Review of a nanobody against a bacterial thioredoxin-like protein

The starting design is a 115-residue nanobody that sits across a helix and the neighbouring loops of a bacterial thioredoxin-like fold domain-containing protein. All structures and effects on binding described here come from computation, and none has been measured.

Target sequence: MQIKVIGTGCDKCDKLYGNTQEALTELGIEAQLEKVEDLLEIVKLGVMTSPSLMIDGKLVVSGQVVSKDKIKKLLRP

Starting design: QVQLQESGGGLVQAGGSLRLSCAVSGIDSEIDFMYWYRQAPGKQRELVAIIDSYDKSEYADSAKGRFTISRDNTKNTVYLQMDNLKPEDTAVYYCNAAIGGRQYWGQGTQVTVSS

Predicted structure:
């Protein structure tokens, strides 16, 4: 499972990253969690909102910070 | 209605400078990203520069060191300062904005650099 928190090093981006990390820990999921802050990489990913959350190439959170509880629901099938 | 209007294009000799402007109107949400693209005759449209809402910017290799993207937070306007222009920079330059998960394009402004 590859998870990307996308956005330029802003407070919202850091909070979304922290909430995601907490959700993974609470579910016991081992995933590759990455911050994507390079604007050229963001363009290549086709992401048009910041912050955003991408799970295995699928954009699941667009332009907002969501709670760890919502992220836990997004991580469960 | 969201509208993007470019200005500042024209004819300039090699080594010269131009400043492009793009004014954004009709928005009801924050602009996430502003971009400059260009398209030369017979070529694909290519990214020139991008700037985010925190004034972080990046450039295509062809623009680095010669072009500067900037924005005016009070006017929803983005600029492209183009210095040391070369004939290879001849293209239609397009402003593009990512707003509310959608992209909006201007009509383009012609830049022609003569040798």
């Amino acid at each position: 499972m590859q998870i990307k928190v996308i956005g330029t090093g802003c407070d919202k981006c850091d909070k979304l990253y922290g909430n995601t990390q907490e959700a993974l820990t609470e579910l016991g999921i081992e995933a590759q969690l990455e911050k994507v802050e390079d604007l050229l990489e963001i363009v290549k990913l086709g992401v048009m909102t910041s912050p955003s959350l991408m799970i295995d190439g699928k954009l699941v959170v667009s332009g907002q910070v969501v709670s760890k509880d919502k992220i836990k629901k997004l991580l469960r099938p | 209605q969201v509208q993007l209007q470019e200005s500042g294009g024209g004819l300039v000799q090699a080594g010269g400078s131009l400043r492009l402007s793009c004014a954004v109107s009709g928005i009801d949400s924050e602009i996430d990203f502003m971009y400059w693209y260009r398209q030369a005759p017979g070529k694909q449209r290519e990214l020139v520069a991008i700037i985010d809402s925190y004034d972080k910017s990046e450039y295509a290799d062809s623009a680095k060191g010669r072009f500067t993207i900037s924005r005016d937070n009070t006017k929803n306007t983005v600029y492209l300062q183009m210095d040391n222009l070369k004939p290879e920079d001849t293209a239609v330059y397009y402003c593009n904005a990512a707003i509310g998960g959608r992209q909006y394009w201007g009509q383009g402004t012609q830049v022609t650099v003569s040798s």

Numbering is sequential along each chain. In the binder's CDR1, Phe33 rests among target Leu39, Ile42, Met48 and Thr49, while Tyr35 joins framework Leu47 against target Val43. CDR2 faces target Thr8, Cys10 and the stretch from Glu37 to Leu40, and CDR3 meets target Met48.

1. The first candidate is p.Asp52Asn/p.Lys56Gln/p.Ala98Tyr. In CDR2, Asp52 hydrogen-bonds to target Thr8, and Lys56 lies along target Thr8 and Leu39 while bonding to the Glu37 backbone. In CDR3, Ala98 touches target Met48. The calculation strongly disfavors the set, and the start remains the working design. No reliable bound arrangement emerges, so the contacts cannot identify the cause.

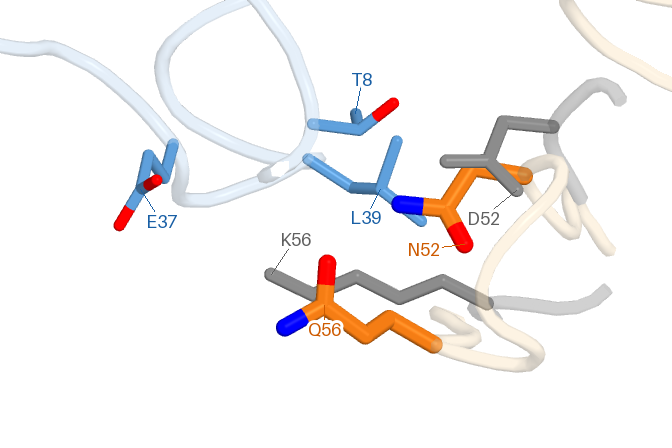
Replacements p.Asp52Asn/p.Lys56Gln, with old side chains gray, new ones orange, and target Thr8, Glu37 and Leu39 blue. In every panel, a dashed line is a polar contact in that particular model; some don't hold up in repeat predictions, and the text doesn't count them.

2. In p.Tyr54Arg/p.Gly101Gln/p.Gln103Pro, the outgoing CDR2 tyrosine contacts target Cys10; in CDR3, Gly101 grazes target Met48 and Thr49, and Gln103 leans on Met48. The replacements are predicted to stabilize the complex and enter the working design. Arg54 adds a hydrogen bond to the target Thr8 backbone, and Pro103 keeps the Met48 contact. Gln101 bonds to the target backbone at Gly46, Met48 and Thr49 and to the Thr49 side chain, while lying against Val47, Met48 and Leu59. An amide both donates and accepts hydrogen bonds, which probably suits this loop, although its share of the gain is not isolated.

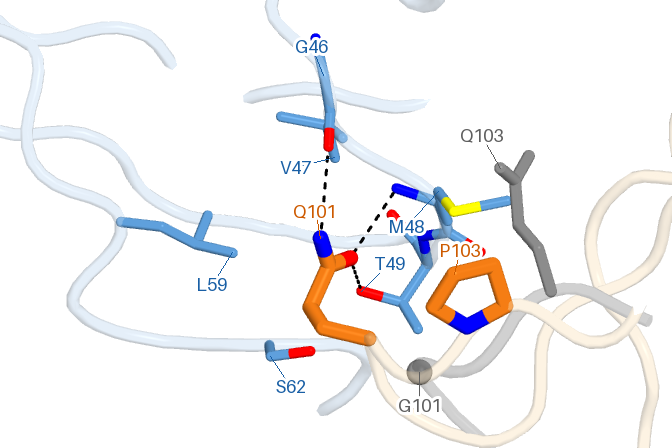
Replacements p.Gly101Gln/p.Gln103Pro with target Gly46 to Thr49 and Leu59.

3. Candidate p.Asp52Arg/p.Ala98Gly/p.Pro103His changes the aspartate bonded to target Thr8 and two residues touching target Met48. It is much less likely to bind, by the model, and is dropped. Its placement on the target is uncertain, leaving the loss unexplained.

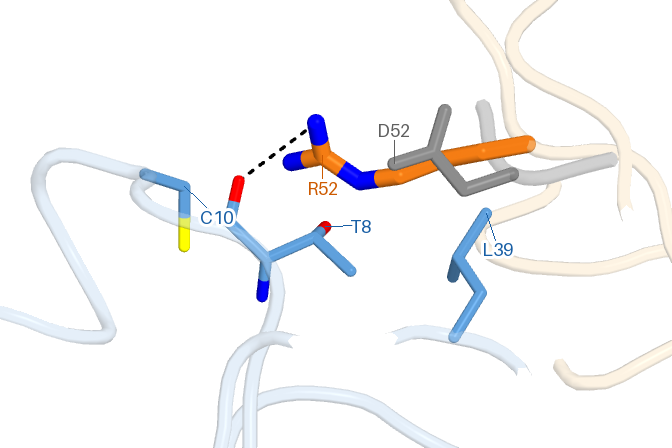
Replacement p.Asp52Arg with target Thr8, Cys10 and Leu39.

4. The CDR2 pair p.Lys56Arg/p.Glu58Lys replaces the lysine bonded to the target Glu37 backbone and a glutamate lying against target Leu39 and Leu40. This candidate is expected to be a stronger binder and becomes the working design. Both new residues keep those contacts, and Lys58 adds a salt bridge to target Asp38. Nearby, Arg54 trades its contact with target Cys10 for a bond to the Gly9 backbone. Asp52 loses its bond to target Thr8, as does Gln101 to the Thr49 backbone. Placing a positive charge beside Asp38 plausibly outweighs these losses, though Arg56 may contribute.

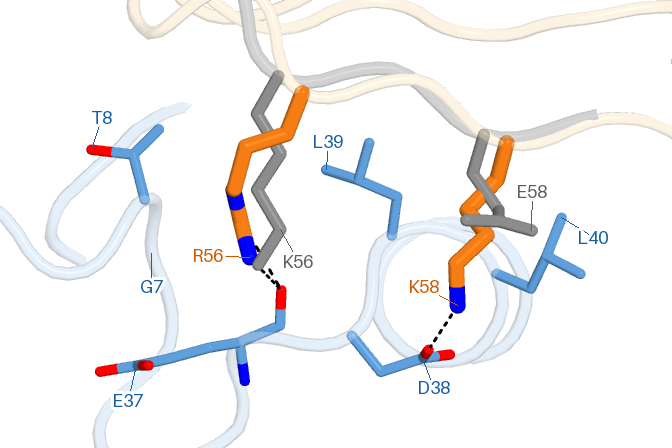
Replacements p.Lys56Arg/p.Glu58Lys with target Thr8 and Glu37 to Leu40.

5. Candidate p.Lys58Glu/p.Gln101Gly/p.Pro103Arg alters the partner of target Asp38, the amide bonded to target Gly46 and Met48, and the proline beside Met48. By the score it is far inferior, and the working design stands. Glu58 puts a negative charge near Asp38, Gly101 hardly reaches the loop, and Arg103 still meets Met48. Repulsion and lost hydrogen bonds are both likely costs.

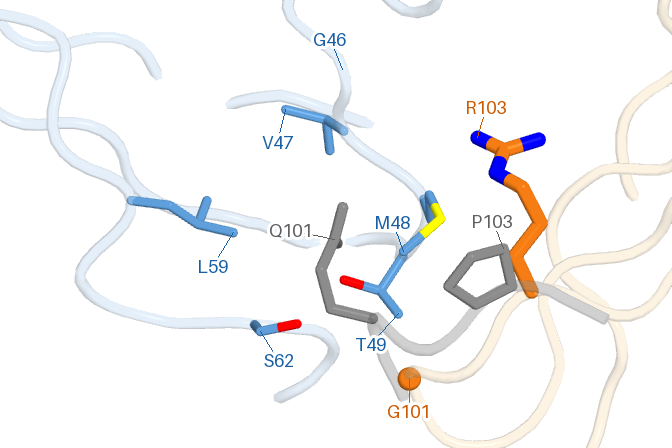
Replacements p.Gln101Gly/p.Pro103Arg with target Gly46 to Thr49 and Leu59.

6. Before p.Arg54Gln/p.Gly100Phe, Arg54 bonds to the backbone of target Thr8 and Gly9, and CDR3 Gly100 skims target Thr49 and Ser62. The pair is predicted to destabilize the complex greatly and is not kept. Gln54 makes only faint contact, and Phe100 finds no lasting partner. Gln101 also exchanges its bonds to target Gly46 and Met48 for one to the Ser62 backbone, so the damage may arise in either binder loop.

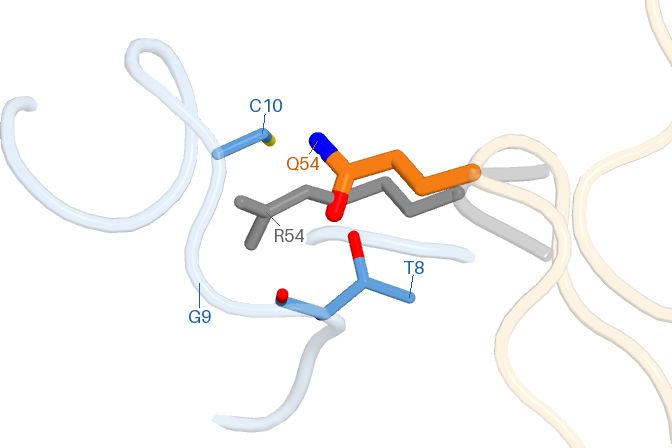
Replacement p.Arg54Gln with target Thr8, Gly9 and Cys10.

7. The single replacement p.Asp32Ser concerns a CDR1 residue that touches target Thr49 and Ser50 and bonds to the Ser50 backbone. The score is essentially unchanged, and the working design retains Asp32. Serine makes the same contacts, suggesting that a small polar group is enough here without the charge.

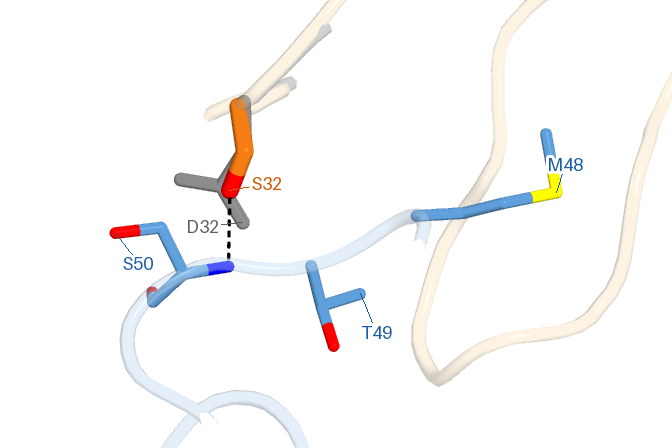
Replacement p.Asp32Ser with target Met48, Thr49 and Ser50.

8. Candidate p.Arg54Glu reverses the charge of the residue bonded to target Thr8 and Gly9. A weaker binder is expected, so arginine stays. Glu54 only brushes Thr8, and neighbouring Arg56 leaves target Glu37 and Leu39 to bond to the Thr8 backbone. This target loop probably offers carbonyl oxygens, to which arginine can donate hydrogen bonds and a carboxylate cannot.

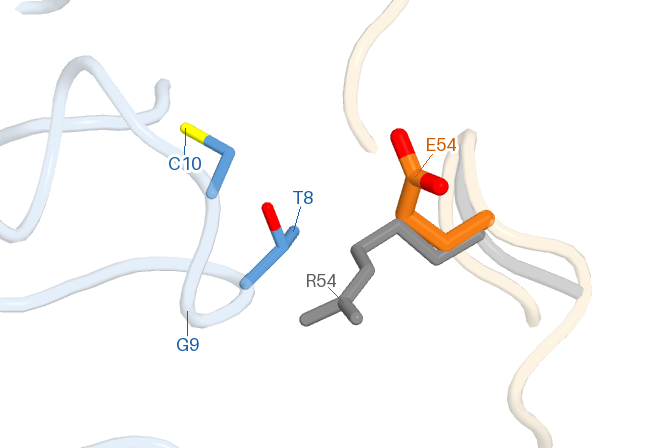
Replacement p.Arg54Glu with target Thr8, Gly9 and Cys10.

9. In p.Asp32Ser/p.Gln101His, both outgoing residues bond to the target backbone, Asp32 at Ser50 and Gln101 at Gly46 and Met48. The candidate is heavily disfavored by the calculation and set aside. His101 lies against target Gly63 instead, and Ser32 retains only glancing contact with target Thr8 and Ser50. Since serine alone is tolerated, histidine is the likely cause, by itself or in combination; its ring may be unable to reproduce glutamine's bonding geometry.

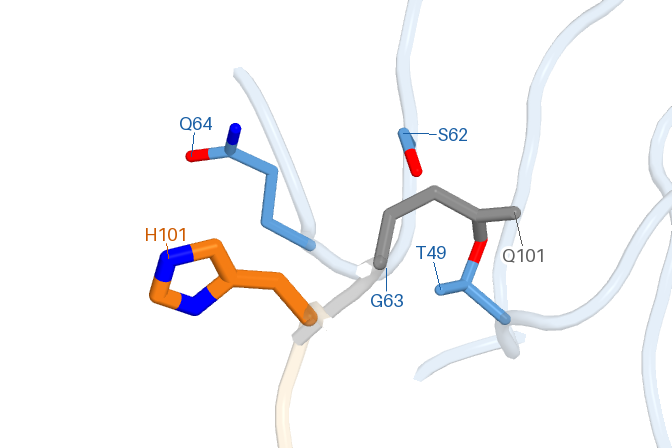
Replacement p.Gln101His with target Thr49 and Ser62 to Gln64, the old binder superimposed on the new pose.

10. Candidate p.Arg56Thr/p.Ala98Trp replaces the arginine spanning target Thr8, Glu37 and Leu39 and the alanine against target Met48. By the model, binding is far less likely, and neither replacement is kept. There is no dependable pose to inspect. Tryptophan may crowd Met48 or threonine may be too short, but both ideas are conjecture.

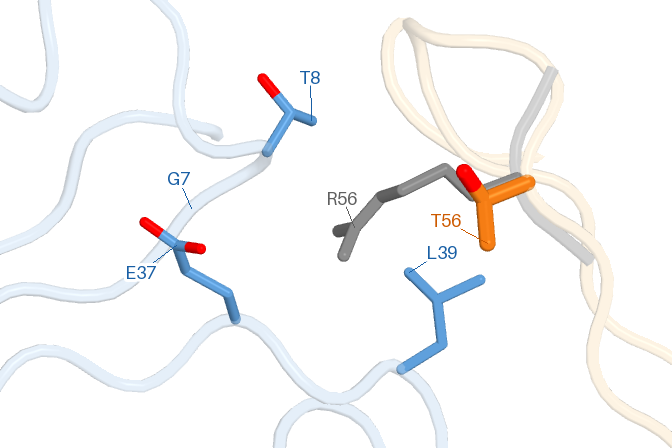
Replacement p.Arg56Thr with target Thr8, Glu37 and Leu39, the variant superimposed on the earlier pose.

11. With p.Asp52Asn/p.Ala98Gly/p.Gln101Tyr, the affected target contacts are Thr8 and Leu39 for Asp52, Met48 for Ala98, and Gly46 to Met48 plus Leu59 for Gln101. The result is inferior by the score and is dropped. Asn52 keeps its neighbours, but Gly98 scarcely reaches Met48, Tyr101 settles against target Ser62, and Arg56 loses its contacts. A looser hold by both CDR2 and CDR3 probably explains the decline.

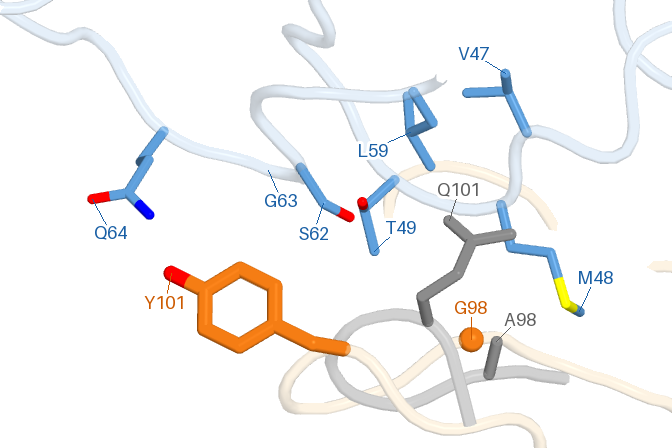
Replacements p.Ala98Gly/p.Gln101Tyr with target Val47 to Thr49, Leu59 and Ser62.

12. The CDR3 pair p.Gly100Tyr/p.Gln101Ile changes a glycine at the edge of target Thr49 and Ser62 and the glutamine bonded to target Gly46 and Met48. It is predicted to destabilize the complex and is not adopted. Tyr100 has no persistent contact, and Ile101 only grazes Thr49 and Ser62. Isoleucine's side chain cannot hydrogen-bond, which is probably part of the cost.

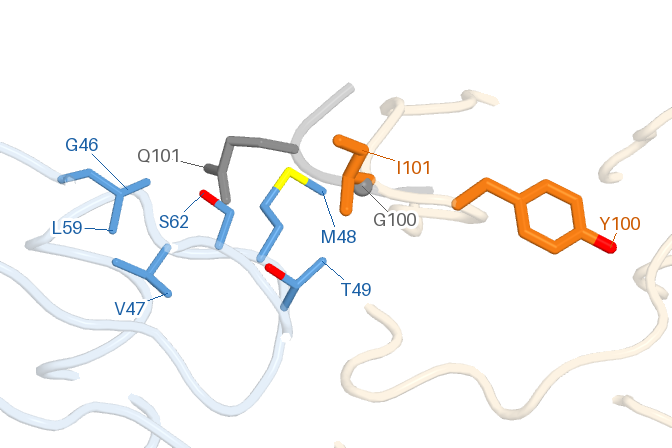
Replacements p.Gly100Tyr/p.Gln101Ile with target Gly46 to Thr49 and Ser62.

13. Candidate p.Asp32Tyr returns to the aspartate beside target Thr49 and Ser50. It is expected to be a much weaker binder, and Asp32 stays. Tyrosine touches both residues but lacks the Ser50 backbone bond that aspartate and serine can make. The site appears to need a short side chain with its polar group close in.

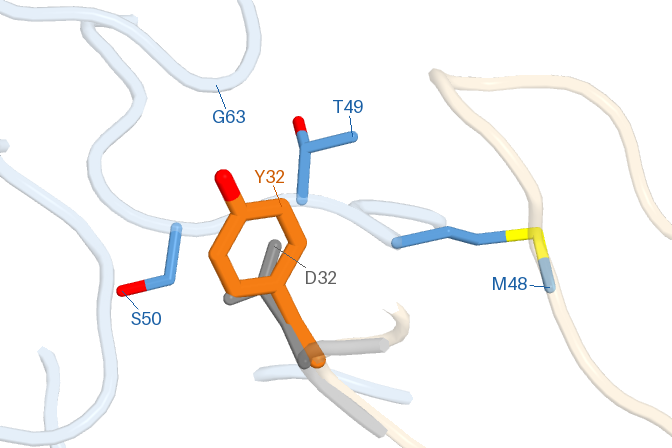
Replacement p.Asp32Tyr with target Met48 to Ser50 and Gly63.

14. In p.Phe33His/p.Arg54Pro, the outgoing phenylalanine contacts target Thr8, Leu39, Ile42 and Met48 to Ser50, and the arginine bonds to target Thr8 and Gly9. The calculation disfavors the pair by a wide margin, leaving the working design intact. No trustworthy pose is available to explain this. A polar ring may suit the largely hydrophobic patch poorly, and proline cannot donate hydrogen bonds.

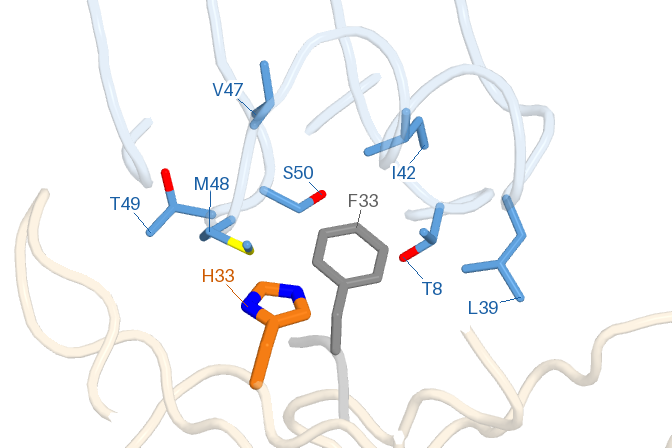
Replacement p.Phe33His with target Thr8, Leu39, Ile42 and Val47 to Ser50.

15. Candidate p.Arg54Asn/p.Ala98Tyr/p.Gln101Ile changes the partners of target Thr8 and Gly9, of Met48, and of the loop from Gly46 to Met48, respectively. The model finds it much less likely to bind, and it is discarded. Like the earlier candidates with an aromatic residue at binder position 98, it cannot be placed reliably. That hints at crowding, although other replacements accompany each case.

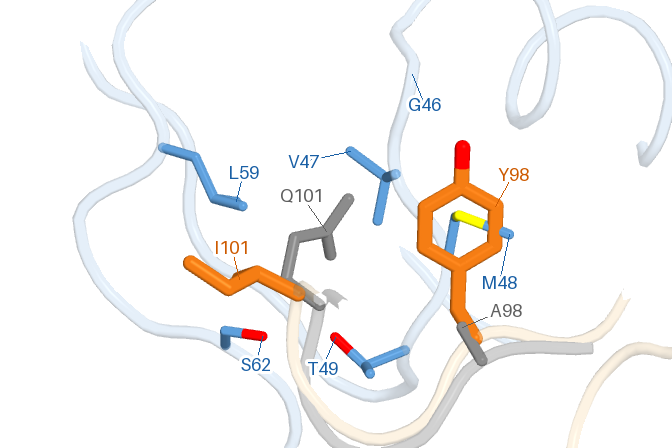
Replacements p.Ala98Tyr/p.Gln101Ile with target Gly46 to Thr49, the variant superimposed on the earlier pose.

16. Before p.Gly100Glu/p.Gln101Gly/p.Pro103Arg, Gly100 lightly touches target Thr49 and Ser62, Gln101 bonds to target Gly46 and Met48, and Pro103 rests on Met48. The set is markedly inferior by the score and is not kept. Arg103 preserves the Met48 contact, but neither Glu100 nor Gly101 engages the target consistently. Loss of the glutamine's bonds is again a likely contributor.

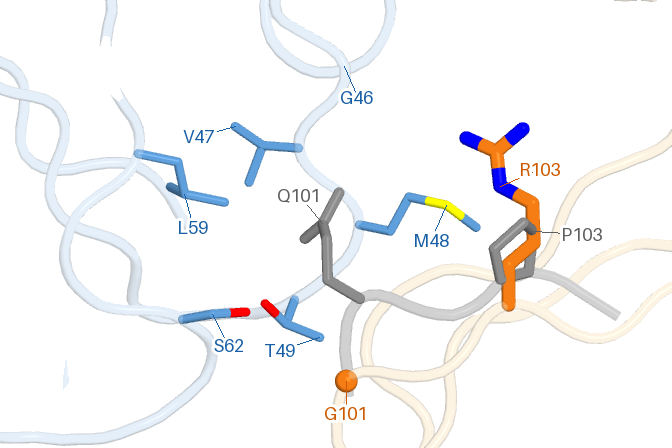
Replacements p.Gln101Gly/p.Pro103Arg with target Gly46 to Thr49, Leu59 and Ser62.

17. Candidate p.Ile99Arg changes a CDR3 residue with no lasting target contact. The calculation favors it, and it becomes the working design. Arg99 also stays clear of the target, while Gln101 regains its bond to the target Thr49 backbone. That bond also returns in candidates 7 and 8 without an overall gain, so the contacts do not explain this result.

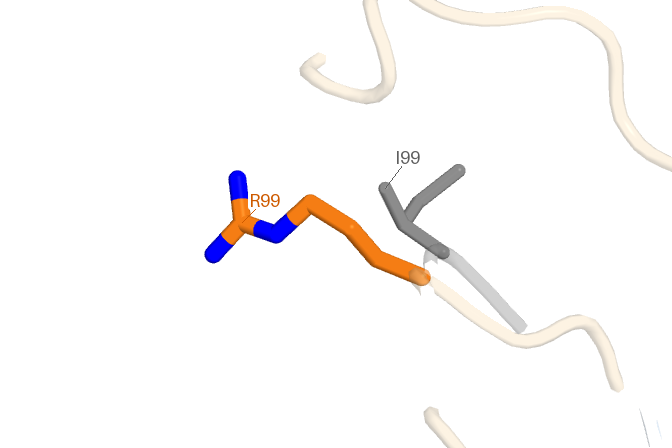
Replacement p.Ile99Arg, with no target residue near enough to draw.

The best design overall is candidate 17, which carries p.Tyr54Arg/p.Lys56Arg/p.Glu58Lys/p.Ile99Arg/p.Gly101Gln/p.Gln103Pro. It is far superior to the start by the score, and its interface is predicted with confidence.

Final design: QVQLQESGGGLVQAGGSLRLSCAVSGIDSEIDFMYWYRQAPGKQRELVAIIDSRDRSKYADSAKGRFTISRDNTKNTVYLQMDNLKPEDTAVYYCNAARGQRPYWGQGTQVTVSS

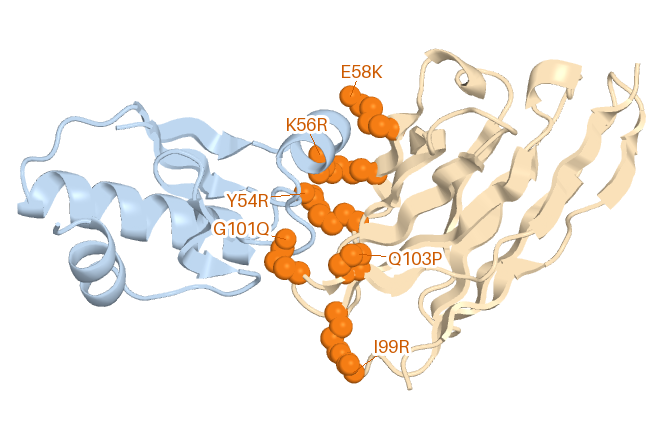
The final complex, with the target pale blue, the binder pale orange and side chains that differ from the start as orange spheres.

Against this target, the predictions favor a hydrophobic centre flanked by hydrogen bonds to loop backbone. Binder Phe33, Tyr35, Leu47, Ile50, Ala98 and Pro103 cover target Leu39, Ile42, Val43 and Met48, though none is tested alone. On one side, they favor a positively charged CDR2, with Arg54 bonding to target Thr8 and Gly9, Arg56 reaching the Glu37 backbone, and Lys58 pairing with Asp38. On the other, they favor glutamine at binder position 101 for the target loop from Gly46 to Thr49, and aspartate or serine at 32 for target Ser50. Arginine at 99 is also favored, for unclear reasons.

Single replacements argue against tyrosine at binder position 32 and glutamate at 54. With less certainty, because the evidence comes from combinations, the predictions also argue against an acid at 58, aromatic residues at 98 or 100, and giving up Phe33 or Gln101.